How does a small protein grip a surface that is greasy in the middle and charged at the edges? The target, a two-component response regulator from Methanoregulaceae, poses that problem. One helix exposes Val14, Ile15, Leu18 and Trp21, with acidic Asp12 and Asp13 at one end and basic Arg22 and Lys25 at the other. Nearby loops offer Gly84, Tyr85, Lys105 and Pro106.

The target sequence is MSSARILIVEDDDVIASLLEWRVKKLGYEVCGKAANGPDALDLVQNEEPSLVLLDIGLPGTLDGIETARRIRKISKASVVFVTGYSQGEIIDRAKTTYPDGFILKPFGDDDLRVGIELALH

The starting binder is SKEELSDEQLELLSRLADKASELYKKVEKAGDEELAKLDEEFKKIKEEVKKEFKELSKYPNDEETEDKIFKKIDEIYDYVLKFENFLEEKKNQ

Structure prediction before any mutation:
Amino acid sequence: MSSARILIVEDDDVIASLLEWRVKKLGYEVCGKAANGPDALDLVQNEEPSLVLLDIGLPGTLDGIETARRIRKISKASVVFVTGYSQGEIIDRAKTTYPDGFILKPFGDDDLRVGIELALH
Amino acid sequence: SKEELSDEQLELLSRLADKASELYKKVEKAGDEELAKLDEEFKKIKEEVKKEFKELSKYPNDEETEDKIFKKIDEIYDYVLKFENFLEEKKNQ
Repeated sequence: MSSARILIVEDDDVIASLLEWRVKKLGYEVCGKAANGPDALDLVQNEEPSLVLLDIGLPGTLDGIETARRIRKISKASVVFVTGYSQGEIIDRAKTTYPDGFILKPFGDDDLRVGIELALH
Repeated sequence: SKEELSDEQLELLSRLADKASELYKKVEKAGDEELAKLDEEFKKIKEEVKKEFKELSKYPNDEETEDKIFKKIDEIYDYVLKFENFLEEKKNQ
């Protein structure tokens, strides 16, 4: 039995590790963690994840929204944003990428489980 | 001993969780000066958690101990993230 392979894209290493811990407890594999958009794109290419958990607020010139757009060009992986924003202009911009879901930070096990399950189906 | 190190770490993280909880109670009614001080306090908590997180990776723990540590870090980060969200929402008003 194989589990879905999840890539985590989050610049805070503690948050990335919390996500990894929760994702593994849910029975999924974490195939990589990236702290920025360029590293995320490399890992998408090299690891071929089923789903990418992607922070909207990535630092640098390649933010999370642009990173999502570029992932779409090179992969069929589901993209789920992880964000502290519940509304506003940045959420509206994120919707233009037609993501497979949003999970709010801070997140609970049910929020993460349901968000991943819906995105993978 | 490995067990004594984990107990000390869990105690420290418990104190940080209590501190984060108490700081967060102040956020709702805080003015700009107090928010700046709270921001400094939460940043210090983040730094202490990051230090403890690095210590966690030096020695593997059994699953039960690891779960306890991650649960405490998660509890602390719930407050940290809620505070950061609050600051970001306030800046966008």

The binder lays its third helix across this surface, with its second helix beside the acidic end. All structures and binding effects described here come from computation, and none is a laboratory measurement. Each step alters the parent sequence, meaning the best design so far. Changed residues always belong to the binder, and the partners they touch belong to the target.

What happens with Lys50Glu and Asn85Gln? Lys50 forms salt bridges with Asp12 and Asp13, while Asn85 rests on Gly84 and hydrogen-bonds to the Lys105 backbone. The score is essentially unchanged, so the parent sequence stays. Glu50 puts like charge near Asp12, and Gln85 moves its hydrogen bond to the Gly84 backbone. The Lys50 bridges seem dispensable, unless the glutamine offsets their loss.

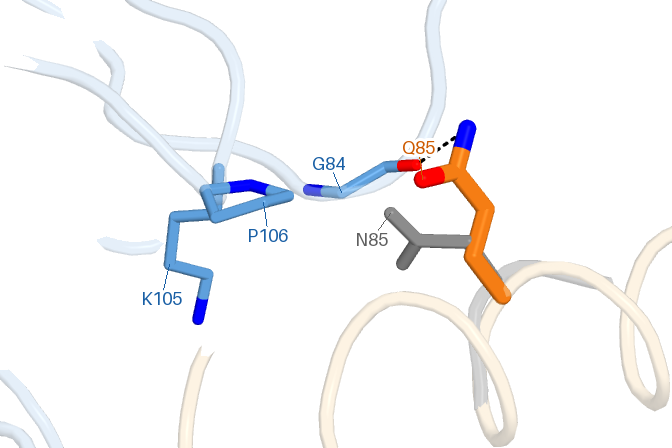
Asn85Gln is shown near Gly84, Lys105 and Pro106, with the old side chain gray, the new one orange and the target's residues blue. Only one of the repeated predictions is pictured each time, with dashes for its possible hydrogen bonds; the text goes by what most predictions agree on, which may be fewer bonds.

How do Lys46Arg, Glu55Lys and Lys71Gln fare? Lys46 pairs with Asp12, Glu55 has no steady partner, and Lys71 lies against Trp21. This design is predicted to bind more tightly and becomes the parent sequence. Arg46 keeps the salt bridge, Lys55 stays off the target, and Gln71 only grazes Trp21. Elsewhere, the binder's Phe53 gains Asp13, Lys50 loses both bridges, and Asp67 stops packing on Trp21. Arginine's broad charged group may hold a carboxylate better, but no single change can be credited.

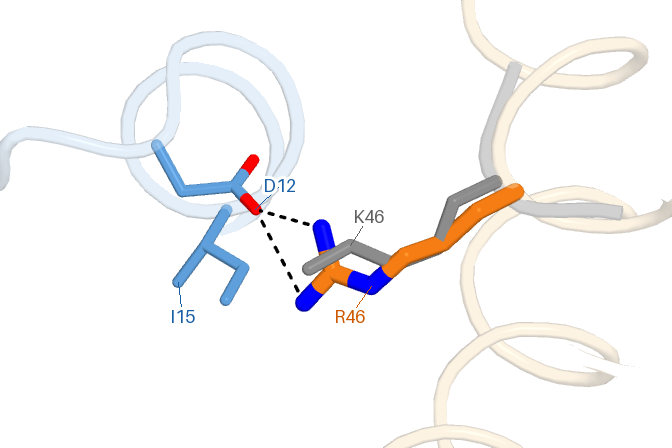
Lys46Arg is shown with the target's Asp12 and Ile15.

What if two hydrophobic residues turn polar, through Phe70Asn and Leu81Gln? Phe70 covers Ser17 and Trp21, and Leu81 sits against Ile15 and Pro106. The pair is expected to hurt. Asn70 touches Leu18 and Trp21, Gln81 trades Ile15 for Lys105, and the binder's Tyr77 loses Leu18. Amides probably make poor covers for nonpolar surface, since they give up water without finding good hydrogen-bond partners.

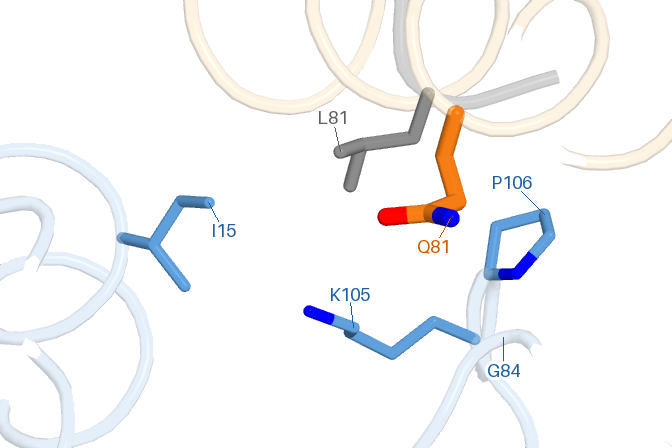
Leu81Gln is shown with Ile15, Gly84, Lys105 and Pro106.

What about Arg46Gly, Phe70Ile and Leu81Phe? The old residues hold Asp12, the Ser17 and Trp21 patch, and the Ile15 and Pro106 patch, respectively. Predicted binding is much weaker. Gly46 has no steady contact, Ile70 exchanges Ser17 for Leu18, and Phe81 adds Lys105 to leucine's partners. The lost salt bridge, a helix loosened by glycine and altered packing could all contribute.

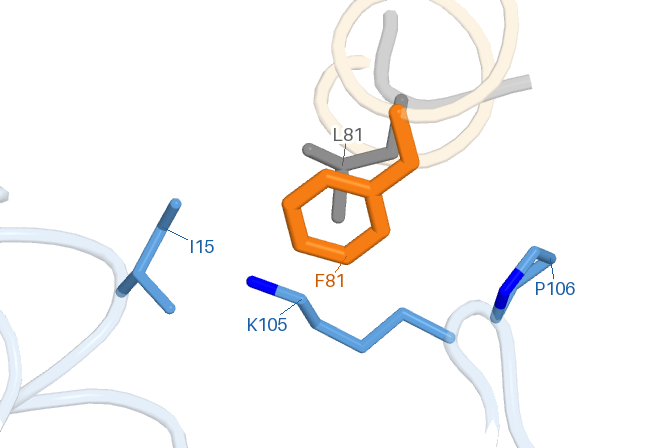
Leu81Phe is shown with Ile15, Lys105 and Pro106.

Do the conservative changes Glu63Asp and Leu81Ile matter? Glu63 only brushes Lys25, while Leu81 spans Ile15 and Pro106. By the score they make no real difference, and the parent sequence stands. Asp63 falls out of contact, and Ile81 keeps Ile15 while swapping Pro106 for Lys105. A branched hydrocarbon of leucine's size apparently serves here.

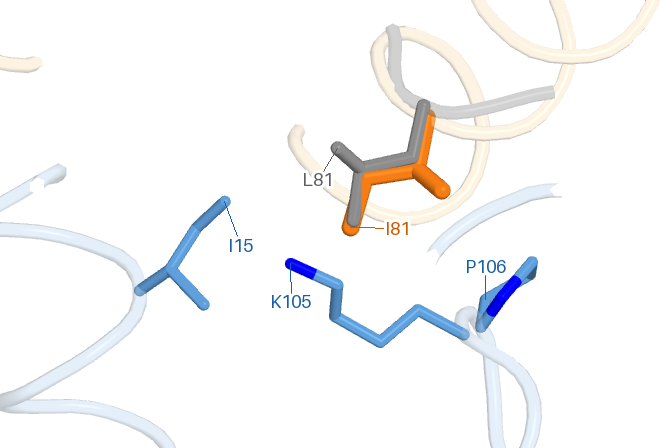
Leu81Ile is shown with Ile15, Lys105 and Pro106.

What comes of Phe70Trp with Tyr77Met? Phe70 lies on Ser17 and Trp21, and Tyr77 covers Val14, Ile15 and Leu18. Predicted binding is about the same, so neither is kept. Trp70 retains both partners and adds Leu18, and Met77 reaches all three of tyrosine's. Coverage by large, mostly nonpolar side chains may matter more than their exact identity.

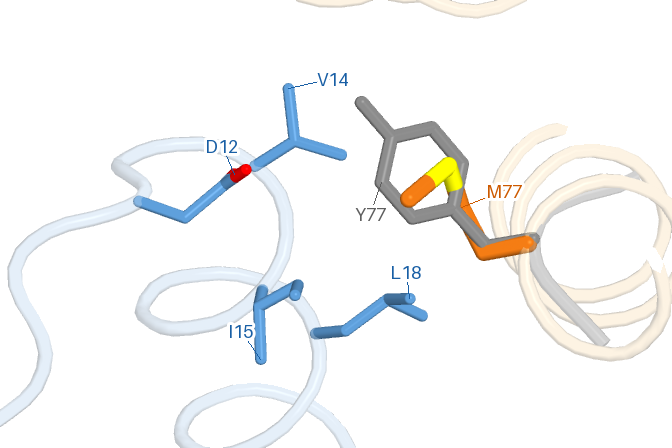
Tyr77Met is shown with Asp12, Val14, Ile15 and Leu18.

How does the interface take Ile73Arg and Tyr77Phe? Ile73 presses on Leu18, which Tyr77 also touches along with Val14 and Ile15. The design is far inferior by the score. No reliable bound arrangement emerges, so there are no new contacts to read. Arginine is the likelier culprit, bringing a long, charged side chain to the hydrophobic middle of the site.

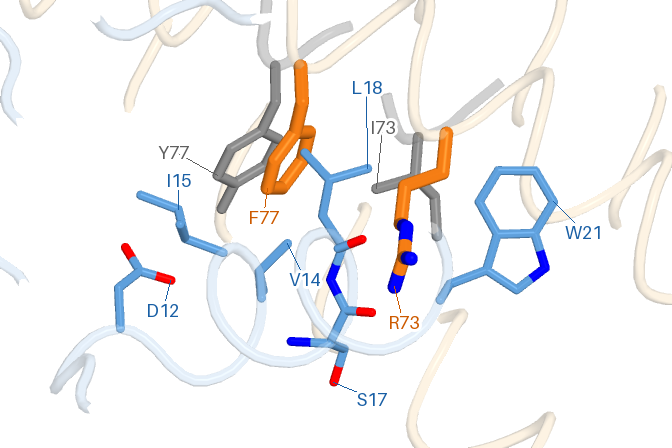
Tyr77Phe and Ile73Arg are shown with Val14, Ile15, Leu18 and Trp21.

And if Tyr77Phe is paired with Asp74Ser? Asp74 touches Leu18 and bridges to Arg22, near the patch under Tyr77. The score holds roughly level, leaving the parent sequence in place. Phe77 keeps all three hydrophobic partners, and Ser74 hydrogen-bonds to Arg22. Both the tyrosine hydroxyl and the charge at 74 look optional, which strengthens the suspicion of Arg73 in the previous step.

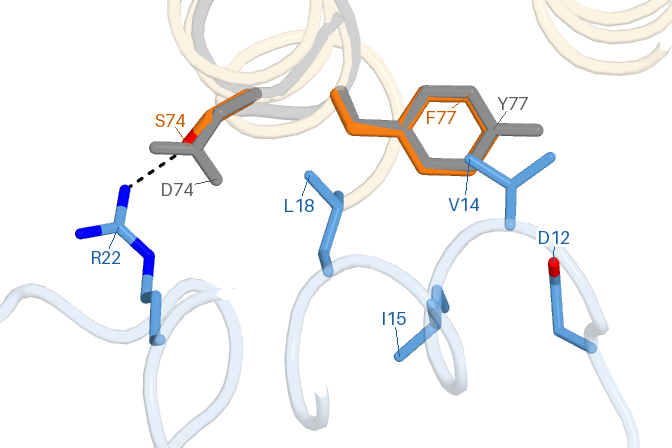
Tyr77Phe and Asp74Ser are shown with Val14, Ile15, Leu18 and Arg22.

What do Phe70Leu and Gln71Val do around the target's Trp21? Phe70 contacts it and Ser17, while Gln71 hardly reaches it. Weaker binding is predicted. Both new residues pack on Trp21, but Leu70 leaves Ser17 for Leu18, as asparagine and isoleucine do. A broad aromatic ring may fit this patch better, though valine's low helix preference could also count.

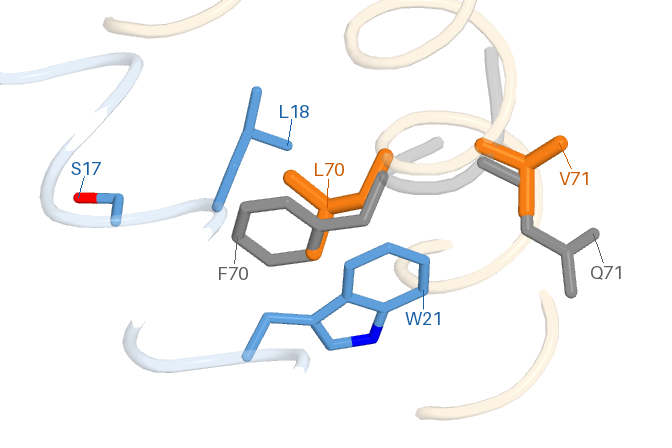
Phe70Leu and Gln71Val are shown with Ser17, Leu18 and Trp21.

What follows from Glu63His and Asp78Leu? Glu63 is at the fringe of Lys25, and Asp78 rests on Pro106. They are expected neither to help nor to hurt, and are not carried forward. His63 has no steady partner, and Leu78 keeps Pro106. The binder's Asn92 gains the target's Tyr85, while Asp74 loses Leu18. Extra hydrophobicity at 78 seems to buy little.

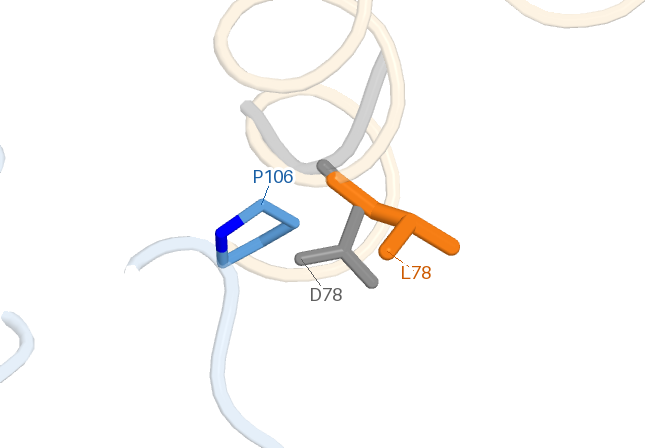
Asp78Leu is shown with the target's Pro106.

Where do Arg46Asp, Leu81Met and Asn85Tyr lead? Arg46 bridges to Asp12, Leu81 touches Ile15 and Pro106, and Asn85 meets Gly84 and the Lys105 backbone. The result is inferior by the score. Asp46 makes no steady contact, though the binder's Lys50 picks up Asp12. Met81 touches Ile15 and Lys105, and the new tyrosine packs on Gly84 and Lys105 without the hydrogen bond. Losing that bond or the arginine's charge could explain the decline.

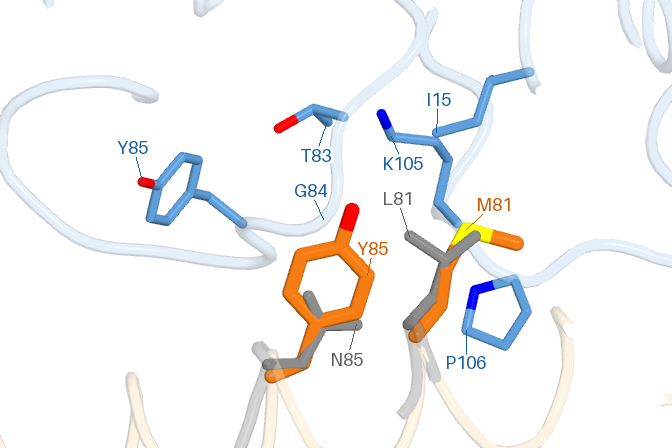
Asn85Tyr and Leu81Met are shown with Ile15, Gly84, Lys105 and Pro106.

What is the effect of Val49Leu and Phe53Arg? Val49 skims Val14, and Phe53 lies over Asp13, Val14 and Ser17. The design is predicted to bind more weakly. Leu49 still only skims Val14, while Arg53 keeps all three partners and adds a salt bridge to Asp13. The binder's Tyr77 also gains a hydrogen bond to Asp12. These contacts do not explain the loss, though a flexible arginine may cover Val14 less well than a ring.

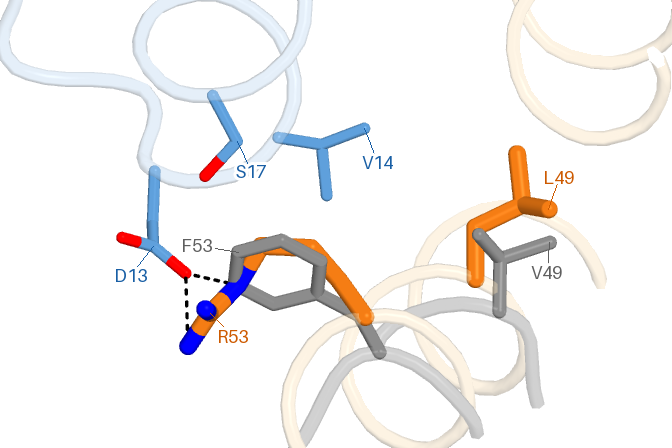
Phe53Arg and Val49Leu are shown with Asp13, Val14 and Ser17.

How about three larger side chains, with Lys50Trp, Asp67Leu and Asp74Glu? Lys50 lightly touches Asp13 and Val14, Asp67 hydrogen-bonds to Trp21 and bridges to Lys25, and Asp74 meets Leu18 and Arg22. Together they are expected to hurt badly. Trp50 packs on Asp13 and Val14, and Glu74 keeps aspartate's partners. Leu67 merely leans on Trp21, and the binder's Phe70 loses Ser17. The loss of both polar links at 67 is a plausible cause, although it is not isolated.

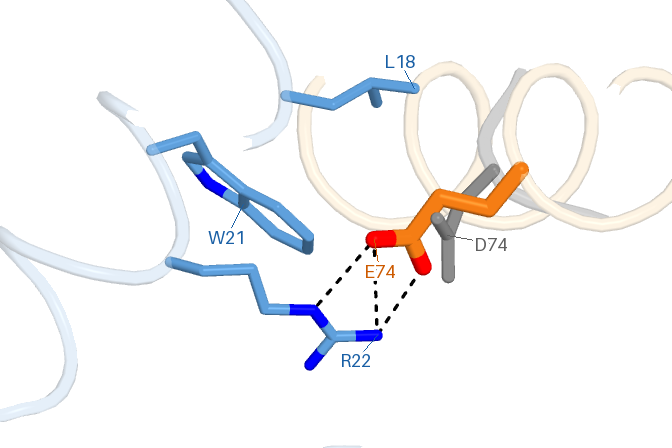
Asp74Glu is shown with Leu18, Trp21 and Arg22.

What happens when Phe70Asp accompanies Tyr77Phe? The old rings cover Ser17 and Trp21, and Val14, Ile15 and Leu18, respectively. Predicted binding weakens sharply. The binder shifts on the target, with Asp70 still touching Trp21 but now bridging to Arg22 and Lys25 and approaching the like-charged Asp109. Phe77 keeps its partners, while the binder's Phe53 loses Asp13 and Val14, and Asp67 loses its hydrogen bond. Since Phe77 is tolerated alongside Ser74, the aspartate probably does the damage by drawing the binder out of register.

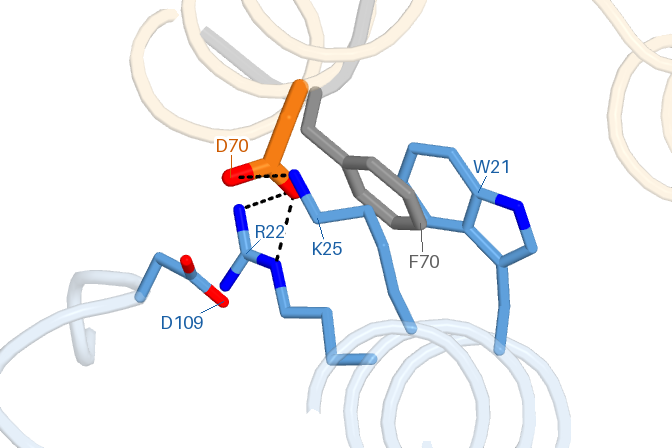
Phe70Asp is shown with Trp21, Arg22, Lys25 and Asp109, the old binder laid onto the new pose.

What do Phe53His and Asp78Thr bring? Phe53 covers Asp13, Val14 and Ser17, and Asp78 contacts Pro106. This design is superior by the score and takes over as the parent sequence. His53 keeps all three partners and adds a hydrogen bond to Ser17. Thr78 only brushes Pro106, and the binder's Asp74 loses Leu18. A compact ring with polar nitrogens plausibly suits this partly polar patch, though threonine may share the credit.

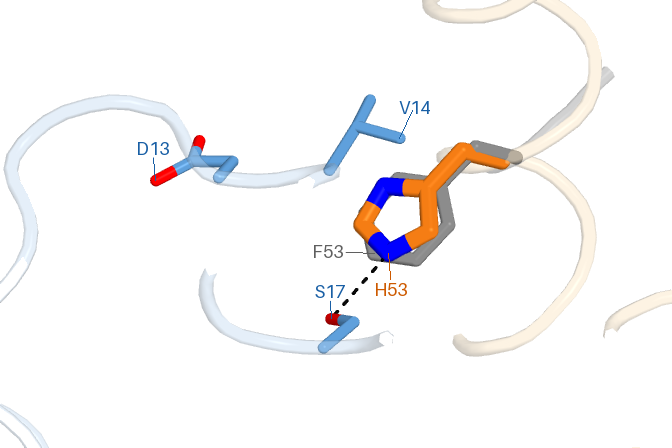
Phe53His is shown with Asp13, Val14 and Ser17.

How does this parent sequence respond to Tyr77Lys, Lys82Phe and Glu88Met? Tyr77 covers Val14, Ile15 and Leu18, Lys82 touches Pro106, and Glu88 lies on the target's Tyr85. The changes are expected to hurt. All three keep those partners, and Lys77 adds a bridge to Asp12, but the binder's Asn85 loses Gly84 and Glu89 loses the target's Tyr85. Charge over the hydrophobic patch, or looser contact with the loop, may outweigh the new bridge.

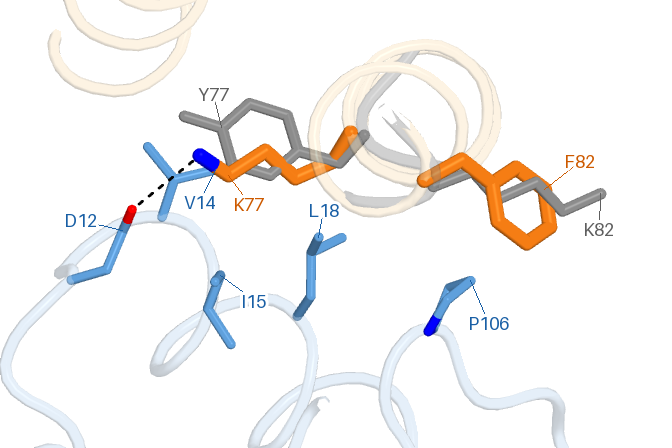
Tyr77Lys and Lys82Phe are shown with Asp12, Val14, Ile15, Leu18 and Pro106.

What about Asp67Pro, Tyr77Glu and Glu89Arg? Asp67 links to Trp21 and Lys25, Tyr77 spans Val14, Ile15 and Leu18, and Glu89 touches the target's Tyr85. By the score, the design is inferior. Pro67 scarcely reaches Trp21, Glu77 loses Ile15, and Arg89 keeps its partner. The binder's Arg46 also lets go of Asp12. Charge again looks ill-suited to 77, but proline confounds the reading by removing polar links and perhaps disturbing the helix.

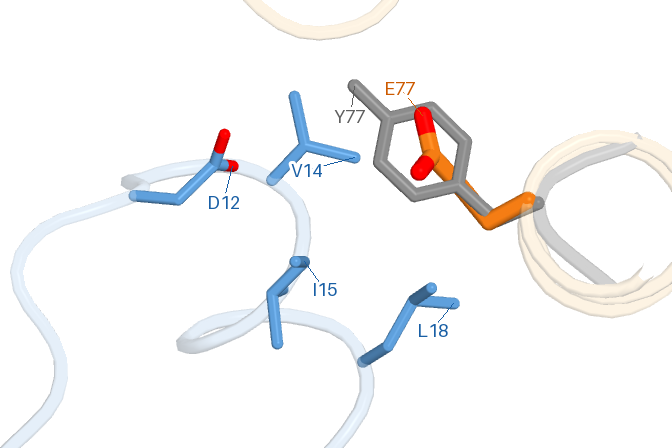
Tyr77Glu is shown with Asp12, Val14, Ile15 and Leu18.

What results from Phe70Pro and Ile73Leu? Phe70 rests on Ser17 and Trp21, and Ile73 on Leu18. The model predicts weaker binding. Pro70 retains only Trp21, Leu73 is nearly out of reach of Leu18, and the binder's Tyr77 loses Leu18 too. Thinner central packing, possibly with a helix strained by proline, seems to cost more than Lys50 recovers by bridging again to Asp12 and Asp13.

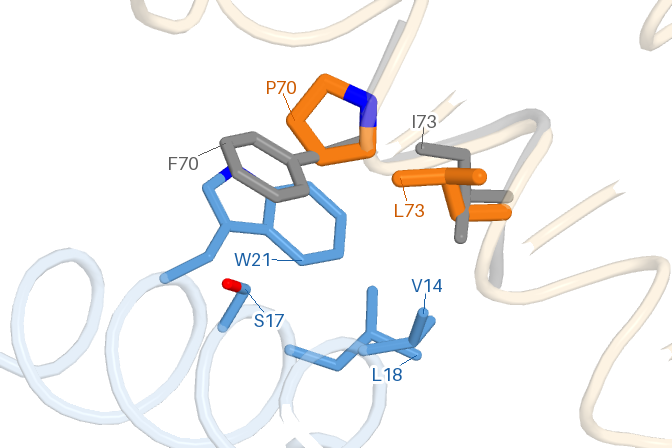
Phe70Pro and Ile73Leu are shown with Val14, Ser17, Leu18 and Trp21.

The best design overall carries Lys46Arg, Phe53His, Glu55Lys, Lys71Gln and Asp78Thr. It is predicted to bind more tightly than the starting binder, with a confidently modelled interface.

Its sequence is SKEELSDEQLELLSRLADKASELYKKVEKAGDEELAKLDEEFKKIREEVKKEHKKLSKYPNDEETEDKIFQKIDEIYTYVLKFENFLEEKKNQ

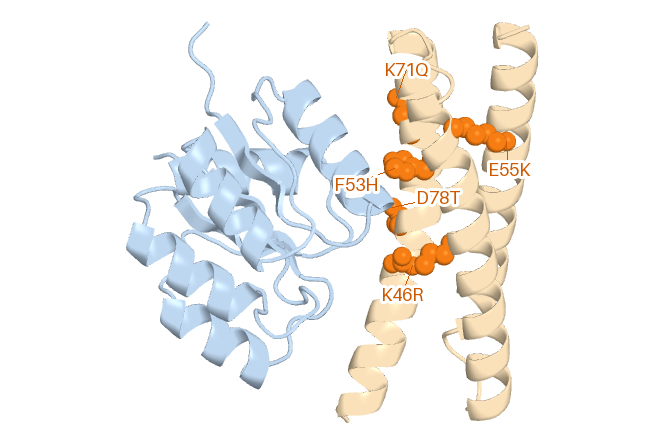
The whole final complex shows the target in pale blue and the binder in pale orange, with side chains that differ from the start as orange spheres.

So what does this target want from a binder? Bearing in mind that every step combines changes, the predictions favor a nonpolar center on the third helix. That means an aromatic ring at 70 against Ser17 and Trp21, isoleucine at 73 on Leu18, tyrosine, phenylalanine or methionine at 77 over Val14, Ile15 and Leu18, and leucine or isoleucine at 81 on Ile15.

Around that center they favor well-placed polar groups: arginine at 46 for Asp12, histidine at 53 for Ser17, aspartate at 67 for Trp21 and Lys25, aspartate or serine at 74 for Arg22, and an amide at 85 for the target's loop backbone. Positions 63 and 78 look permissive. The predictions argue against charge at 70, 73 or 77, against proline or glycine in the contacting helices, and against giving up central packing to gain a salt bridge.